Side-chain recognition between a minibinder and an Azospirillum SRPBCC protein

The target was an SRPBCC family protein from Azospirillum: MPLVTATSHLPVPARRVWPLVRWNGALGDWYPGAVSVIVEGAGKGALRRLRLYDGAPVVHRLEHVSRIDDAYTYAVVEGPYPVADLLAQIRLRADGERQAALDWTATFRPLSTHPNQGAEAEAERFVRDLYDAGMARLRSLLQP

The starting design was a minibinder of 64 residues: MAKKLRRLTEEEVERLEKLAKKLGKEYGAKPSYVFFVGIIRAQSKYGPTMSAEQVAKAMEEFVR

Folding the sequences together gives this model.
């Protein structure tokens, strides 16, 4: 099963980052292509519903919230993605008083595999590009 | 926060949706996937202030 991790090192304290990236935070401000985000419910099983520019839905389901770390795991249950069974984790780590590191990790299955096609490579590129784009948007929001 | 991230206008979105439908039909891909990939790749290549024209180019490059 393919795994992608994107890590961003942020020159701001973790306390400045968490409000943007936590489950019920400000995903709509930095998720690529999102025009709205609504959170329904609380705790495991809660839904985070995004609308993209063309009205296409992306739906996340909260699977786990860490008791120890600023981290949570969610499934992508709907979206215009070339993958199935996408399970993602957001993890924020303080790096002293003035810096932070953010990890965005996913495991997934490519939706189709053709013997002579690069379906796995396409799926891995999609996820990496998505997470890198989100990280770049987040970094722009956090610039002083 | 000092910076506000640019959003596509309704007119730009309509134009890109039309292109996504055209490309999706030609290459056997869902229009919403083509559009989303265009957004993602344009932002990755040109930054969060990418133009609609850059999104369109990314969509066209994706389907080739």
């Amino acid at each position: 099963m393919p795994l992608v991790t994107a890590t961003s090192h942020l020159p701001v304290p973790a306390r400045r980052v968490w409000p943007l990236v936590r489950w019920n935070g400000a995903l709509g401000d930095w998720y690529p292509g999102a025009v709205s985000v609504i959170v329904e419910g609380a705790g495991k099983g809660a839904l985070r519903r995004l609308r993209l520019y063309d009205g296409a839905p992306v739906v996340h389901r909260l699977e786990h919230v860490s008791r120890i770390d600023d981290a949570y795991t969610y499934a992508v249950v709907e979206g215009p993605y070339p993958v199935a069974d996408l399970l993602a984790q957001i993890r924020l780590r303080a790096d002293g008083e003035r810096q932070a590191a953010l990890d965005w990790t996913a495991t997934f299955r490519p939706l189709s595999t053709h013997p002579n096609q690069g379906a796995e490579a396409e799926a891995e590129r999609f996820v990496r590009d998505l997470y890198d784009a989100g990280m770049a948007r987040l970094r722009s929001l956090l610039q002083p | 926060m000092a910076k506000k991230l640019r959003r596509l206008t309704e007119e730009e979105v309509e134009r890109l949706e039309k292109l996504a439908k055209k490309l999706g039909k030609e290459y056997g891909a869902k229009p919403s996937y083509v559009f989303f990939v265009g957004i993602i790749r344009a932002q990755s290549k040109y930054g969060p202030t990418m133009s609609a024209e850059q999104v369109a180019k990314a969509m066209e490059e994706f389907v080739r």

The site combined a nonpolar patch, formed by target Y31, L52, P80, Y81, F126 and L130, with a loop bearing Y53 and D54 and a helix presenting the charged R125, D129 and R137. The binder laid its second helix across the patch, while its N-terminal loop ran past target L141 and Y53. All structures and binding outcomes described here were computational estimates, and none was measured. Each step altered the parent, meaning the best design up to that point.

With F36Y, the first substitution, the binder was predicted to bind far less tightly. Binder F36 projected from the second helix into the nonpolar patch. Tyrosine kept most of that packing and hydrogen bonded to the backbone of target P32, but lost target Y31, and binder R7 let go of target V35. The new bond probably failed to repay the cost of fitting a hydroxyl into these hydrophobic surroundings.

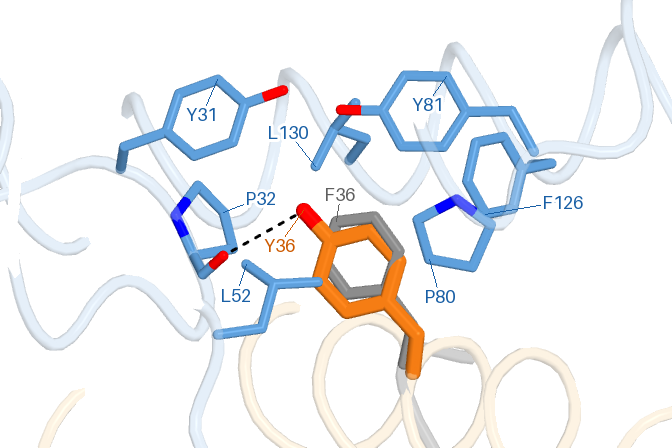
Binder F36Y among target Y31, P32, L52 and F126, with the old side chain gray, the new one orange and target residues blue. In every panel, a dashed line is a polar contact in that particular model; some don't hold up in repeat predictions, and the text doesn't count them.

A29L rendered the binder more potent at binding in the prediction. Alanine, in the loop before the second helix, had no lasting partner, whereas leucine reached target H114 and P115. Binder I40 also gained target P32, and the backbone of binder F62 hydrogen bonded to target Q117. The longer side chain plausibly extended the edge of the interface, and the variant became the parent.

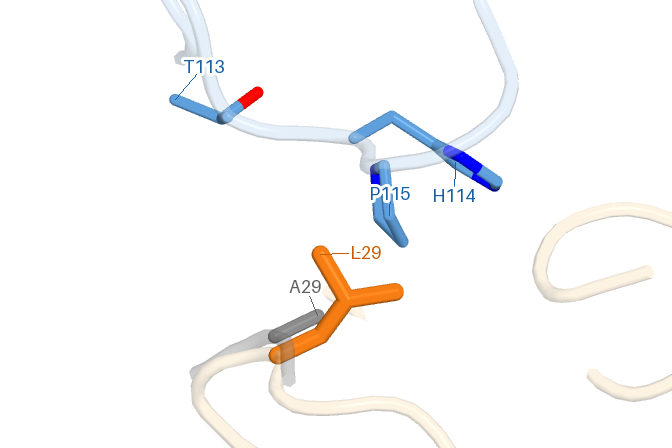
Binder A29L beside target T113, H114 and P115.

The computed grip of the I40S variant loosened greatly. In the second helix, isoleucine had rested against target P32, F126, D129 and L130, while serine only grazed that surface and no longer reached F126. A small polar group presumably left a gap where branched hydrocarbon had excluded water.

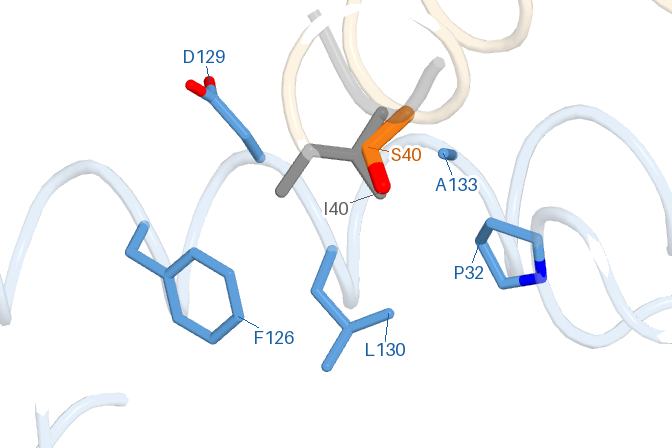
Binder I40S with target P32, F126, D129, L130 and A133.

Modelling suggested that V37Y hindered recognition of the target. This second-helix valine had leaned on target F126. Tyrosine kept that contact and added hydrogen bonds to the F126 backbone and to target D129, but binder K3 and I39 lost contacts elsewhere. The bulky ring may have shifted the binder enough to outweigh its local gains.

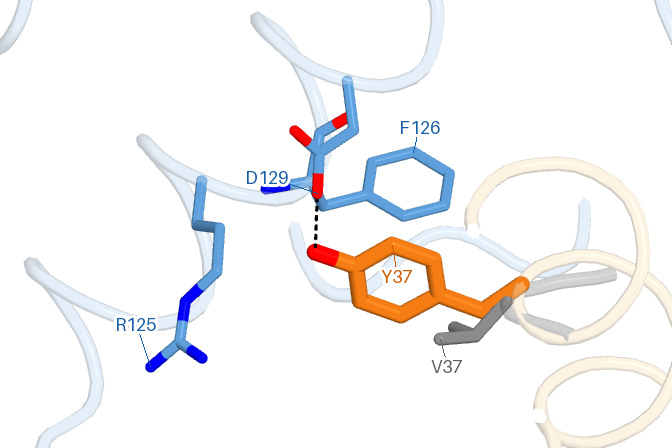
Binder V37Y with target R125, F126 and D129.

When F36I was introduced, the predicted verdict for binding was impairment. Isoleucine retained target L52 and F126 but gave up Y31, P80, Y81 and L130. Taken with the tyrosine result, this suggested that the patch required both the reach of a ring and a nonpolar tip.

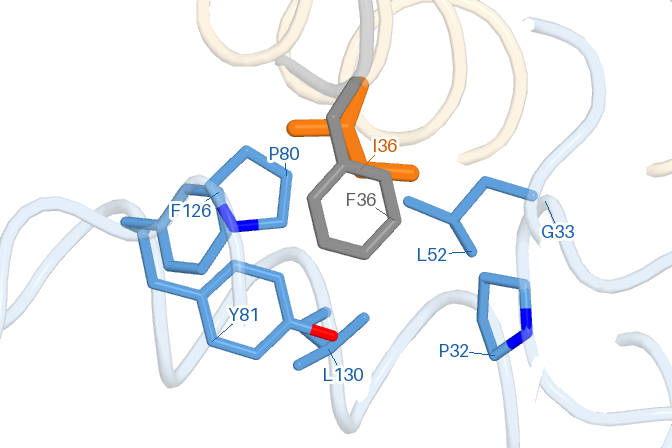
Binder F36I with target L52, P80, Y81, F126 and L130.

Under Y33L, the modelled interaction with the target was disfavoured. Near the start of the second helix, tyrosine had lain against target P80, P82, E122 and F126 and hydrogen bonded to E122. Leucine exchanged all of these for target Y81, and its smaller surface and lack of a hydroxyl offered a likely explanation.

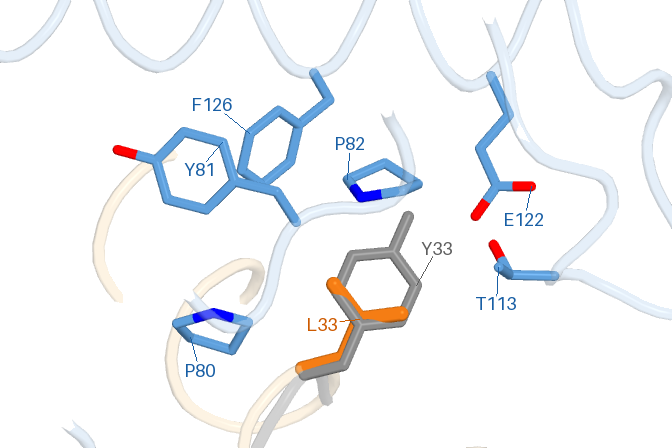
Binder Y33L with target P80, Y81, P82, E122 and F126.

With L29N, the binder was expected to bind far less tightly. Leucine had touched target H114 and P115, but the asparagine variant could not be placed reliably on the target, so its contacts were unknown. An amide may have been a poor replacement for hydrocarbon against those rings, although that alone did not explain so large a decline.

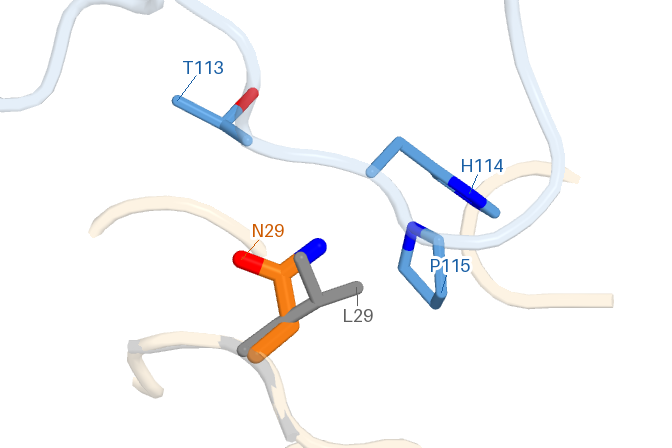
Binder L29N, laid onto the parent's pose, near target T113, H114 and P115.

Q43I made the binder more potent than its parent in predicted binding. Glutamine, late in the second helix, had touched and hydrogen bonded to target R137. Isoleucine surrendered the bond but nestled among target P32, A133 and R137. Binder P48 gained target A136 and a backbone hydrogen bond to R137, and binder M50 met target Y53, although binder I39 and I40 lost target P32. Proline, alanine and the aliphatic stem of arginine can form a largely nonpolar niche, which probably suited isoleucine. The substitution was carried forward with A29L.

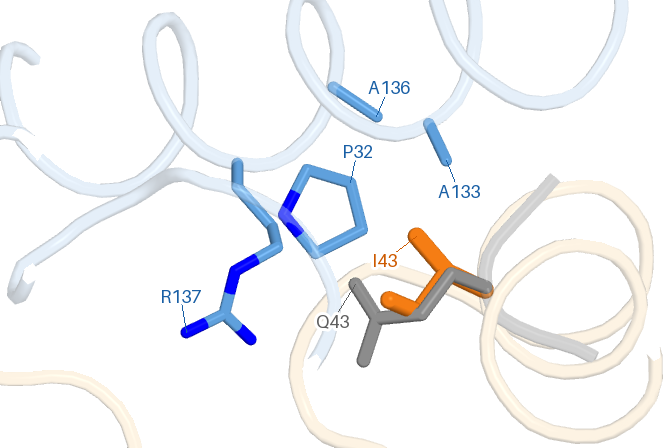
Binder Q43I with target P32, A133, A136 and R137.

The modelled grip of the I43W variant loosened sharply. Tryptophan kept the partners of isoleucine and added target Y31, yet target Y53 lost both its hydrogen bond to the backbone of binder L8 and its contact with binder F35. The indole seemed too large to fit without disturbing other parts of the interface.

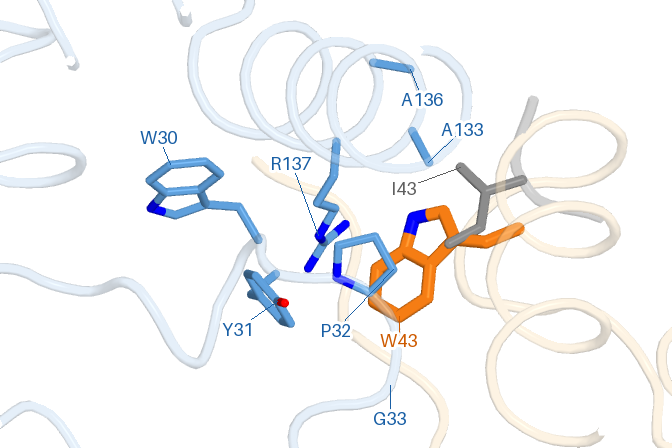
Binder I43W with target Y31, P32, A133 and R137.

The calculations suggested that M50P enhanced recognition. Methionine, in the loop after the second helix, had touched target Y53. Proline made no persistent contact, and binder P48 lost target A136, so the contacts did not account for the gain. Proline restricts the backbone and may have steadied the loop. The parent now carried A29L/Q43I/M50P.

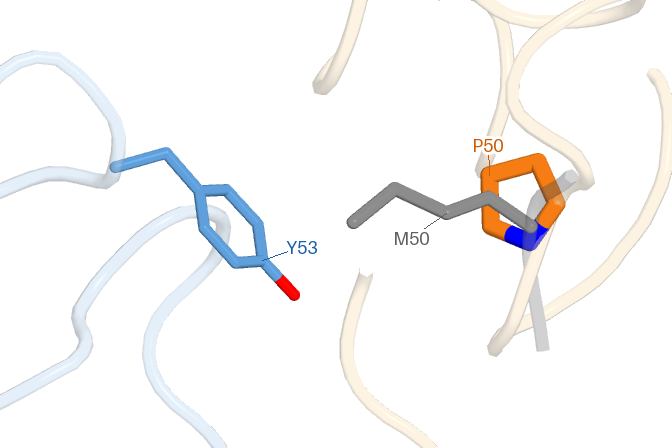
Binder M50P and target Y53.

Once S32M was introduced, the computed verdict was impaired binding. Serine, at the start of the second helix, had only brushed target D54, A56 and P80. Methionine settled against A56, and binder I40 regained target P32. These added contacts left the decline unexplained, though ordering a long, flexible side chain generally has a cost.

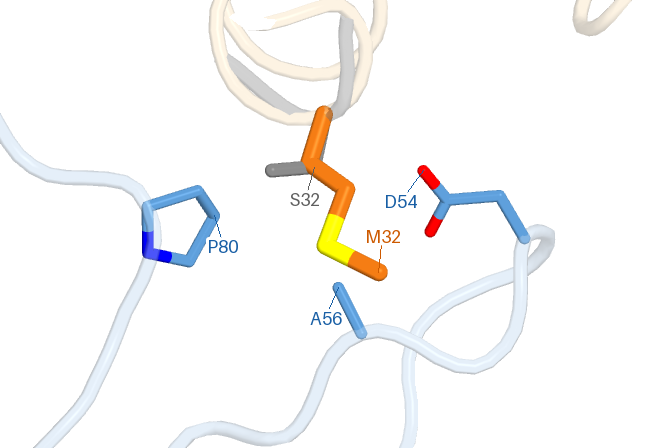
Binder S32M with target D54, A56 and P80.

Under L8R, interaction with the target was predicted to be strongly disfavoured. In the N-terminal loop, arginine preserved both leucine's packing against target Y53 and its backbone hydrogen bond to that residue. However, binder R7 and I39 lost their hold on Y53. Leucine may have organised the side chains around this ring in a way that a charged residue, placed next to another arginine, could not.

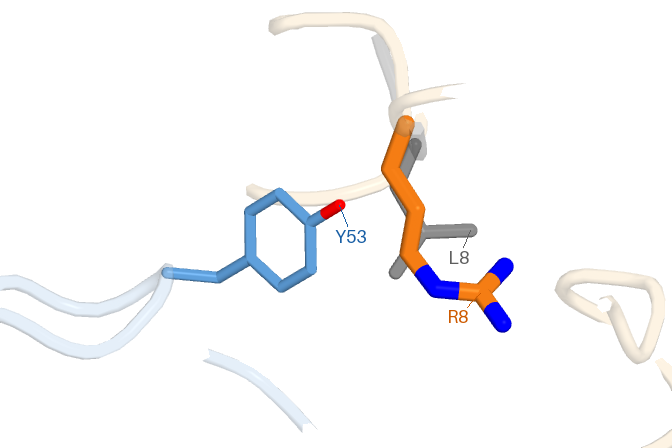
Binder L8R and target Y53.

With P48L, the binder appeared in the calculations to bind far less tightly. This loop proline had rested on target R137 and S140, with its backbone hydrogen bonded to R137. No dependable bound arrangement emerged for the leucine variant, so it could only be inferred that proline's rigidity had helped present the loop to the target helix.

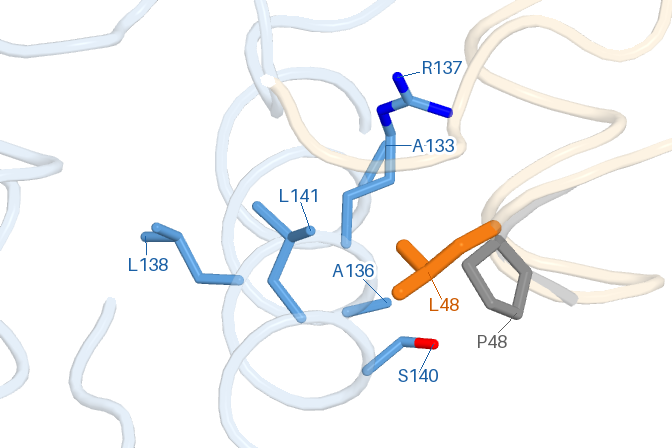
Binder P48L, laid onto the parent's pose, near target A136, R137 and S140.

K3R left the binder about as potent as the parent in predicted binding. Near the N terminus, lysine had hydrogen bonded to the backbone of target S140 and touched target L141, whereas arginine merely skimmed these residues and target Q143. Such peripheral contacts apparently contributed little, and lysine was retained.

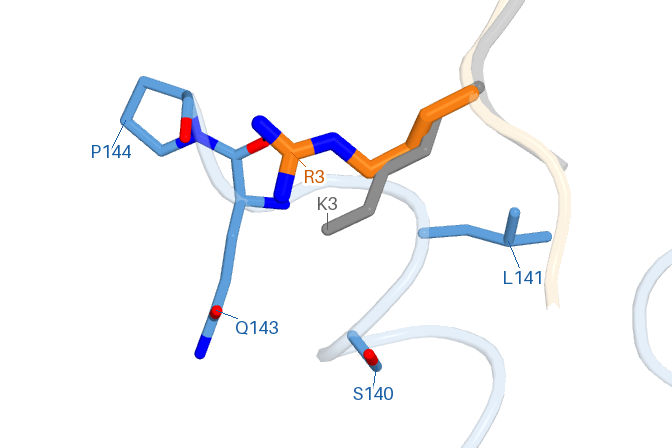
Binder K3R with target S140, L141, Q143 and P144.

The predicted grip of the I43V variant neither tightened nor loosened appreciably. Valine held target A133 and R137 but lost P32, which binder I39 picked up, while binder F36 regained target Y31. A smaller branched side chain thus seemed sufficient, perhaps because its neighbours compensated. The parent kept isoleucine.

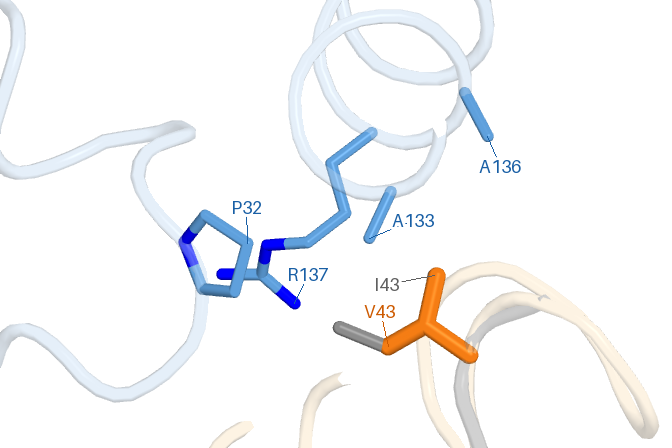
Binder I43V with target P32, A133, A136 and R137.

Modelling suggested that Y33L, repeated in the current parent, had little effect on recognition. Leucine again touched only target Y81, but the tyrosine it replaced now contacted just target P82 and F126, without P80 or the hydrogen bond to E122. There may therefore have been less to lose than at the earlier step. Tyrosine stayed.

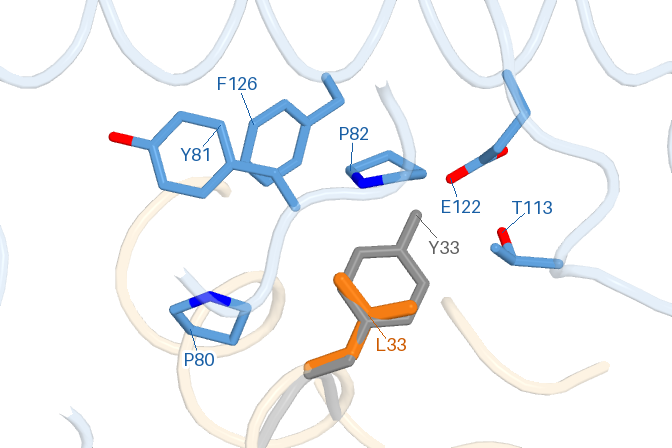
Binder Y33L in the A29L/Q43I/M50P background, with target Y81, P82, E122 and F126.

The best design overall carried A29L/Q43I/M50P and was predicted, with a confidently modelled interface, to bind far better than the start: MAKKLRRLTEEEVERLEKLAKKLGKEYGLKPSYVFFVGIIRAISKYGPTPSAEQVAKAMEEFVR

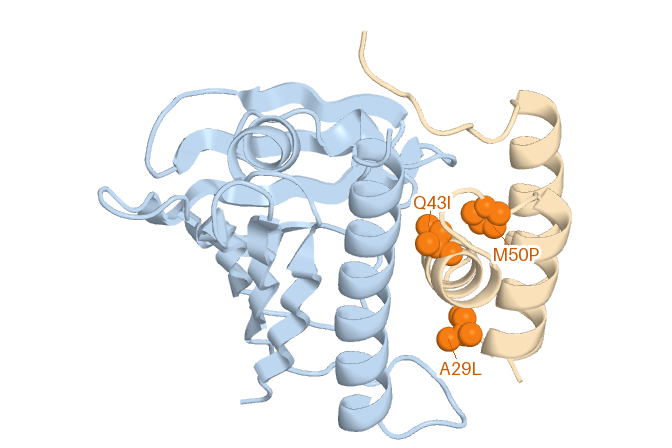
The whole final complex, with the target pale blue, the binder pale orange and the side chains changed by A29L/Q43I/M50P as orange spheres.

The predictions favoured a binder whose second helix presented closely fitted nonpolar side chains: phenylalanine at 36 for the patch around target L52, F126 and L130, isoleucine at 40, compact valine at 37, and isoleucine or valine at 43 against target A133 and R137. Around this core they favoured binder L8 beside target Y53, prolines at binder positions 48 and 50, and leucine at 29, although neither L29 nor P50 held a steady target contact in the final complex. Binder position 3 accepted lysine or arginine, and the advantage of tyrosine at 33 depended on the background.

On the binder, the predictions argued against polar or charged replacements at 8, 29, 36 and 40, loss of the ring at 36 or 48, and bulky replacements at 32, 37 and 43. An added hydrogen bond or contact was no guarantee of better predicted binding, which seemed to depend more on a side chain that filled its own place and suited the rest of the interface.